Engineer: The target is a DUF6922 domain-containing protein from Cytophagales, the site spans helices and loops, and the binder is an antibody Fv.

Target: MMLKLRRPLFWDIKESDIEKVIAESPEWVIPRVFDYGTLADIREVINLYGEEKTKEMLSRNKMKPLVRSMAYLFLQFDPEKRYAS

Starting binder: VH: DVQLQESGPSLVKPSQTLSLTCSVTGDSVTSGRWSWIRKFPGNRLEYMGYVDEGGGTLYNPSLKSRISITRDTSKNQYYLDLNSVTTEDTATYYCANLAGGYWGQGTLVTVSA VL: DIVLTQSPATLSVTPGNSVSLSCRASQSINGSIHWYQQKSHESPRLLIKAAKVRDSGIPSRFSGSGSGTDFTLSINSVETEDFGMYFCQQSYDPLVTFGGGTKLEIK

Computed backbone of the complex, before any changes:
């Protein structure tokens, strides 16, 4: 399960470890991509893990405002009920 | 393997500029983020800032009017300049690539009249 | 700034026993925490990245856990070479911050 996530998203991880972190730590990767990624990066991370896993991982912690907006935009996911319901 | 080594003066007078060099081998300073970190007496670590792959910088706001981090890609070095130092800037200064877990040996800089 | 509070400040342990070191963040940082060991007169050594991923060459007696705001470094069966300072570091924000450290010393 190899996915092309852009190296600049992993400023704190050695390049040789990025695949390991993607495999082992989706709860870390997913919010990172929603916060700092481009729209294309967000599509890629959703394709990698699937919509349900992505929603699960995003719900584990309070989302930053930008992350909350992107979760609503891409997934219609609004657990804090900040938008139309 | 990746190695970082700090060089520069060990003693600087108050109000002067502290200037340090980090020499990097085993990787390019255009690859990722290259940081300066200092450790005060009493073991407190302070992140000072970085220069990234495109030459962009981020500085700790507590230092932003005094700090400059630059690089020379032909020498594979990056630099710290800290202006208007006081005795409270006395610390061990490290250069580091945090993503790789690579740190220099550290250099103690004392600011004293 | 994201403040990292480490506890205890000093932890005394007999070699062979196990310990847990705490790092608490002032806000949720997901799992964007890293752990370092620093011995006297040495540079910091990366142990654990992304809360739970050991860096290459780090013995399996070191493990990391936690999420959100509360993170733990565990050392199973402490060895004499493990004594020194331990720091946590967050990278959730590009402006990196460090915890105040825990000194692990022989009992």
């Amino acid at each position: 399960m190899m996915l092309k996530l852009r190296r600049p998203l992993f400023w704190d991880i050695k390049e040789s470890d990025i695949e390991k972190v993607i495999a082992e730590s989706p709860e870390w990767v997913i919010p990172r991509v929603f916060d700092y990624g481009t729209l294309a990066d967000i599509r890629e991370v959703i394709n990698l893990y699937g919509e349900e896993k992505t929603k699960e991982m995003l719900s584990r912690n309070k989302m930053k405002p930008l992350v909350r907006s992107m979760a609503y935009l891409f997934l219609q996911f609004d657990p804090e009920k900040r938008y139309a319901s | 393997d990746v190695q970082l080594q700090e060089s520069g003066p060990s003693l600087v007078k108050p109000s002067q500029t502290l200037s340090l060099t980090c020499s990097v081998t085993g990787d390019s300073v255009t690859s990722g983020r290259w940081s300066w970190i200092r450790k005060f007496p009493g073991n407190r670590l302070e992140y000072m800032g970085y220069v990234d792959e495109g030459g962009g910088t981020l500085y700790n706001p507590s230092l932003k009017s005094r700090i400059s981090i630059t690089r020379d890609t032909s020498k594979n070095q990056y630099y710290l300049d800290l202006n208007s130092v006081t005795t409270e800037d006395t610390a061990t200064y490290y250069c580091a690539n945090l993503a790789g877990g690579y740190w220099g040996q550290g250099t103690l800089v004392t600011v004293s009249a | 700034d994201i403040v990292l509070t480490q506890s205890p400040a000093t932890l005394s342990v007999t070699p062979g026993n196990s310990v847990s070191l705490s790092c608490r963040a002032s806000q949720s940082i997901n799992g964007s925490i890293h752990w370092y060991q620093q011995k006297s007169h040495e540079s910091p050594r990366l142990l654990i990245k992304a809360a739970k991923v050991r860096d290459s060459g780090i013995p399996s007696r070191f493990s990391g856990s936690g999420s959100g705001t509360d993170f733990t470094l565990s050392i199973n069966s402490v060895e004499t070479e493990d004594f020194g300072m331990y720091f946590c570091q967050q990278s959730y924000d590009p402006l990196v911050t460090f915890g105040g450290g825990t000194k692990l010393e022989i009992k």

Analyst: Every effect on binding I describe, like every structure, comes from computation rather than experiment. H: and L: mark the binder's heavy and light chains, each numbered sequentially; unprefixed residues are the target's. Initially, H:A99 lies against D12 and I13 and shares a backbone hydrogen bond with K14, while L:K49 and L:K52 form salt bridges with D17 and E27.

Engineer: Does L:D55→R sacrifice binding strength?

Analyst: Yes, predicted strength is sacrificed. The aspartate, in CDR-L2, sits near the like-charged D17, yet arginine finds no stable partner. L:H34 also loses its hydrogen bond and packing with D12, which may outweigh gains elsewhere.

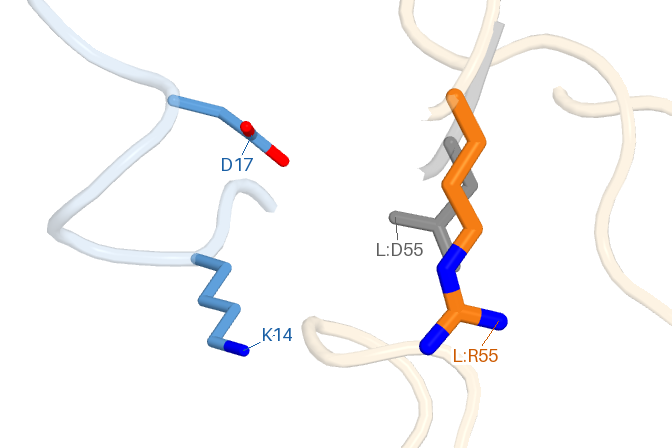
L:D55→R near K14 and D17, with the old side chain gray, the new one orange and target residues blue. Here and below, any dashes link polar atoms that lie close in one sampled model; the description keeps to bonds found in a majority of the models.

Engineer: Should I expect L:Y92→R to leave binding intact, or change it?

Analyst: Expect it to stay about the same. Both residues pack against K64 and hydrogen-bond to Y36 through the backbone. Arginine brings positive charge near K64, perhaps offset by a new L:D93 salt bridge to that lysine. Tyrosine stays.

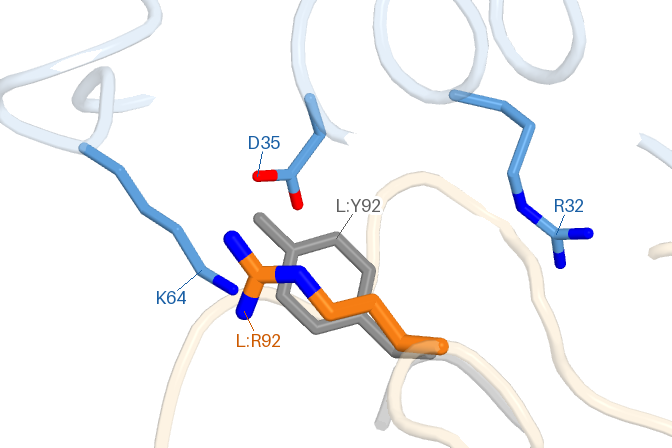
L:Y92→R with target residues R32, D35 and K64.

Engineer: Does H:A99→F/L:S91→I weaken or strengthen the binder's grip?

Analyst: It greatly weakens the predicted grip. Both original residues touch D12, the serine with a hydrogen bond. Bulky hydrophobic groups may crowd that aspartate, but neither new residue can be placed reliably, so the cause is uncertain.

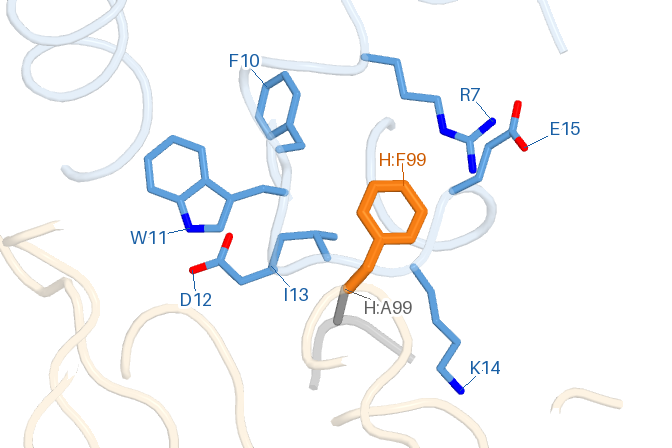
H:A99→F with target residues including W11, D12, I13 and K14.

Engineer: How would you describe the impact of L:G31→A?

Analyst: Positive, as modelled. Glycine in CDR-L1 only grazes W28, whereas alanine rests against E27 and W28, its methyl probably filling a small gap. L:S32 loses its hydrogen bond to W28, but contacts form with K20, V21 and N61. This candidate becomes the parent sequence.

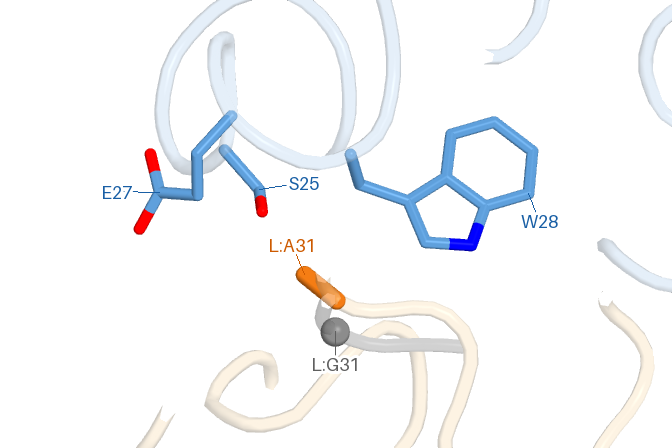
L:G31→A with target residues S25, E27 and W28.

Engineer: Tell me if H:A99→M/H:Y102→W compromises binding.

Analyst: Yes, predicted binding is severely compromised. Methionine keeps the K14 backbone bond but trades D12 packing for W11, and tryptophan loses tyrosine's faint touch on K14. CDR-H3 may lack room for this bulk, though neither replacement can be blamed alone.

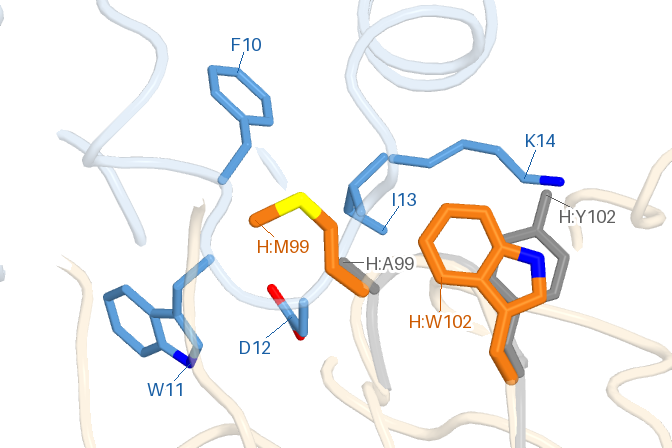
H:A99→M/H:Y102→W with target residues F10 through K14.

Engineer: Does L:D93→Q sacrifice strength?

Analyst: No, computed strength is preserved. Either side chain merely brushes Y36, so the charge seems to matter little in this setting. L:N30 picks up a hydrogen bond to N61, but the parent sequence stands.

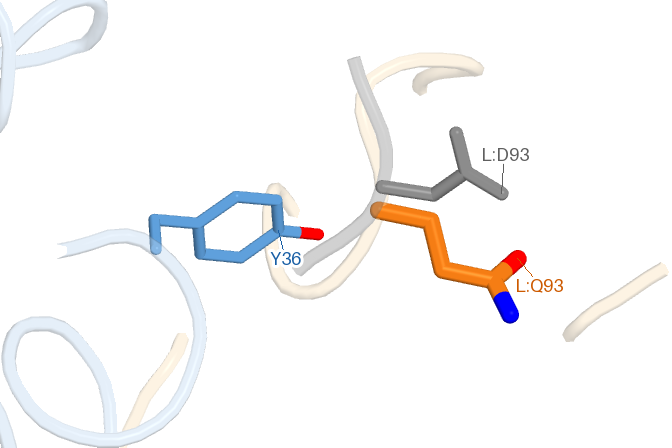
L:D93→Q with target residue Y36.

Engineer: Should I expect H:Y102→F to change binding?

Analyst: No, it is predicted to leave it intact. Tyrosine hardly reaches K14 and phenylalanine makes no lasting contact, suggesting that the hydroxyl is dispensable. The replacement isn't kept.

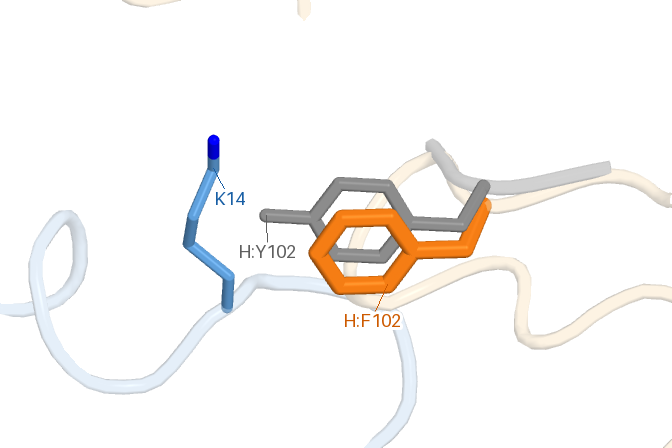
H:Y102→F with target residue K14.

Engineer: Is the grip weaker or stronger with H:A99→N/L:K49→W?

Analyst: Weaker, by prediction. Asparagine retains alanine's contacts. Tryptophan, in the framework, extends lysine's packing to K20 and V21 but gives up the D17 salt bridge. Losing that charge pair may be the cost, although the two replacements aren't separated.

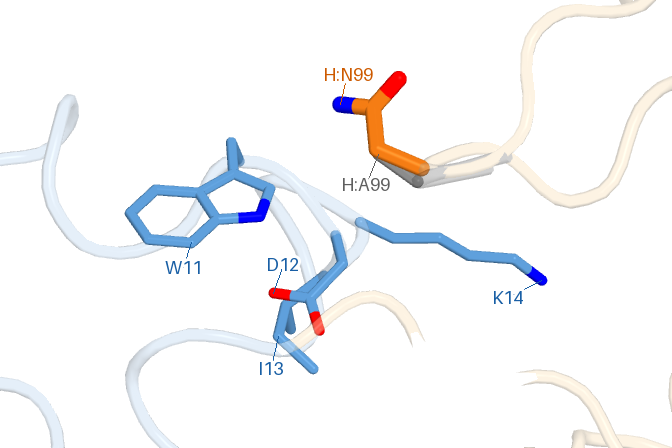
H:A99→N with target residues W11 through K14.

Engineer: What is the impact of H:G100→E/L:P94→Y?

Analyst: Most likely positive, according to the predictions. Glutamate packs against K14, which glycine scarcely meets. In CDR-L3, tyrosine keeps proline's Y36 contact and adds W11, plausibly suiting this aromatic patch. L:D93 also gains a salt bridge with K64. Either replacement could be responsible, and both enter the parent sequence.

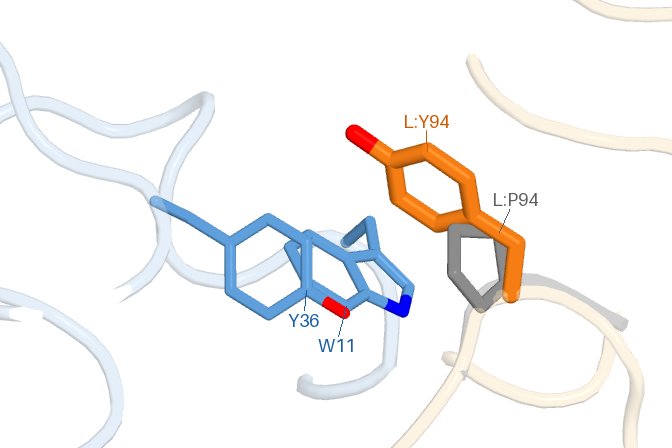
L:P94→Y with target residues W11 and Y36.

Engineer: Tell me if H:E100→S/L:N30→Q compromises binding.

Analyst: Yes, modelled binding suffers. The shorter serine gives up most of the K14 contact. Glutamine keeps asparagine's P31 packing and hydrogen-bonds to N61, but L:G68 loses its own bond there, and the L:D93 salt bridge disappears. Those losses may together outweigh the gain.

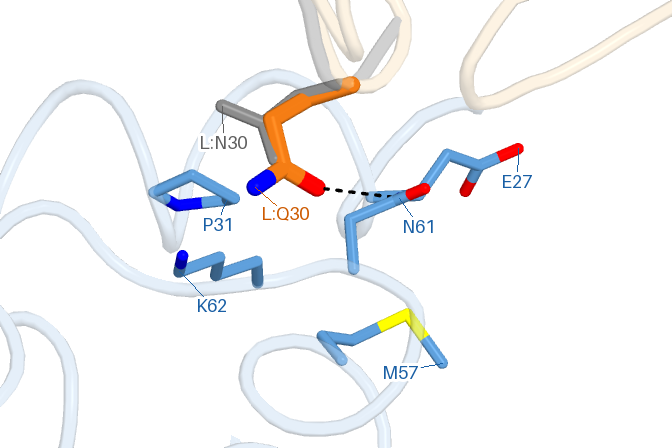
L:N30→Q with target residues including P31 and N61.

Engineer: Does L:L95→N cost any strength?

Analyst: No, predicted strength holds. Neither side chain engages the target consistently. The L:D93 salt bridge to K64 vanishes here too, suggesting that it contributes little. The parent sequence keeps leucine.

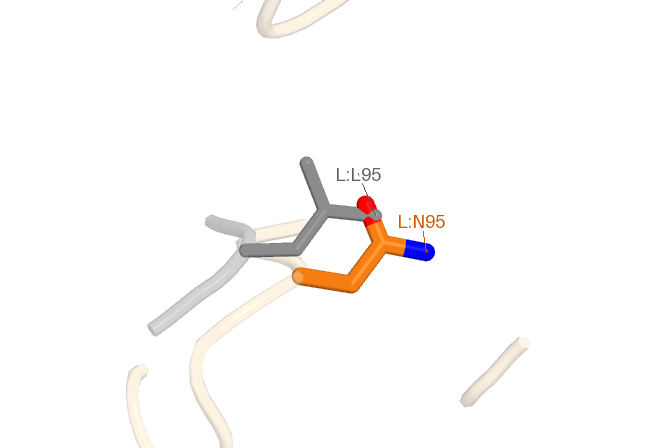
L:L95→N, with no target residue close enough to draw.

Engineer: Should I expect L:D55→V/L:Y92→F to leave binding intact, or change it?

Analyst: Expect a change for the worse. In the current parent sequence, L:D55 forms a salt bridge with K14, which valine cannot make. L:K49 also loses packing against D17. Phenylalanine preserves tyrosine's contacts, so the lost charge is a plausible cause, though it isn't isolated.

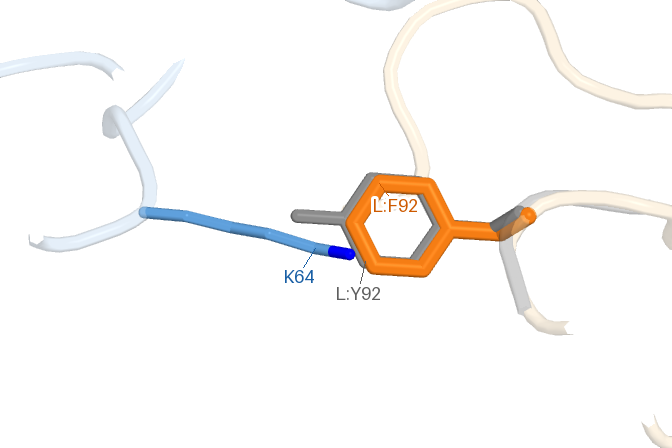
L:Y92→F with target residue K64.

Engineer: Does L:S32→E weaken or strengthen the grip?

Analyst: It weakens the modelled grip. Serine only skims W28, while glutamate packs against it and forms a salt bridge with R32. However, backbone hydrogen bonds from L:S91 to R32 and L:R54 to K20 are lost, along with L:V53 packing against V21. The longer side chain may unsettle the surrounding fit.

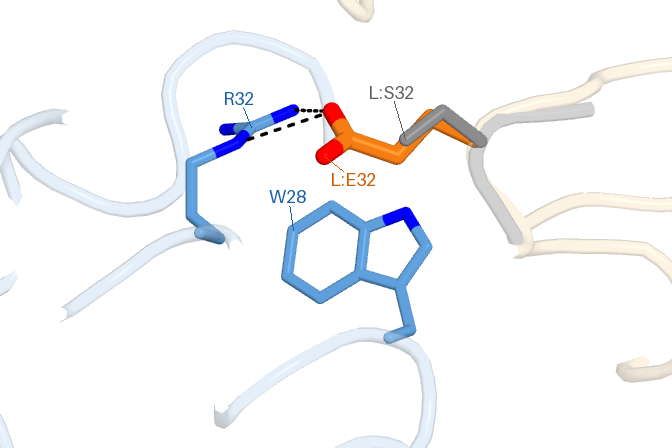
L:S32→E with target residues W28 and R32.

Engineer: How would you describe the impact of L:N30→M?

Analyst: Negative, as computed. Methionine keeps asparagine's P31 contact and reaches N61 and M63 as well, so the contacts don't explain the decline.

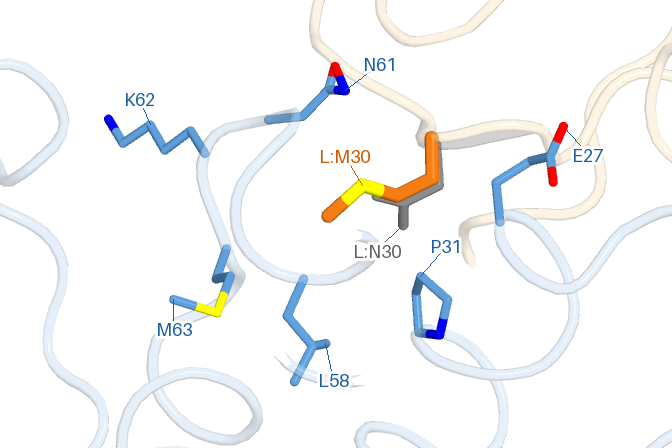
L:N30→M with target residues including P31, N61 and M63.

Engineer: Tell me if L:A51→G compromises binding.

Analyst: It doesn't; predicted binding strengthens. Alanine has no persistent target contact, and glycine only just meets W28, but neighboring L:A50 gains packing against V21. Removing the methyl may let CDR-L2 settle closer. This candidate becomes the parent sequence.

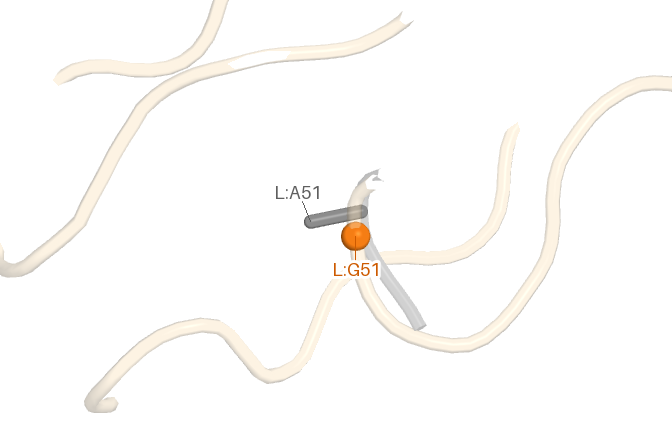
L:A51→G, with no target residue close enough to draw.

Engineer: Which candidate is best overall?

Analyst: The one carrying H:G100→E/L:G31→A/L:A51→G/L:P94→Y. Its predicted binding is far better than the starting binder's, and its interface is modelled with confidence.

Final binder: VH: DVQLQESGPSLVKPSQTLSLTCSVTGDSVTSGRWSWIRKFPGNRLEYMGYVDEGGGTLYNPSLKSRISITRDTSKNQYYLDLNSVTTEDTATYYCANLAEGYWGQGTLVTVSA VL: DIVLTQSPATLSVTPGNSVSLSCRASQSINASIHWYQQKSHESPRLLIKAGKVRDSGIPSRFSGSGSGTDFTLSINSVETEDFGMYFCQQSYDYLVTFGGGTKLEIK

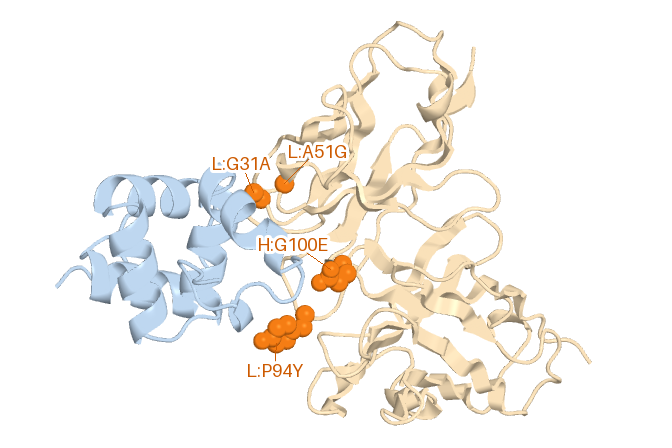
The whole final complex, with the target pale blue, the binder pale orange and side chains that differ from the start as orange spheres.

Engineer: What does this target want from a binder?

Analyst: The predictions favor small residues around W28: alanine at L:31 and L:50, serine at L:32 and glycine at L:51. They favor glutamate at H:100 against K14 together with tyrosine at L:94 against W11 and Y36. The preferred interface also keeps alanine at H:99 and the complementary charges of L:K49, L:K52 and L:D55, facing D17, E27 and K14 respectively.

They disfavor arginine at L:55, glutamate at L:32 and methionine at L:30. Larger residues at H:99, isoleucine at L:91 and tryptophan at L:49 also look risky, though that evidence comes only from paired replacements. Extra contacts alone don't ensure better predicted binding, particularly when existing ones are lost.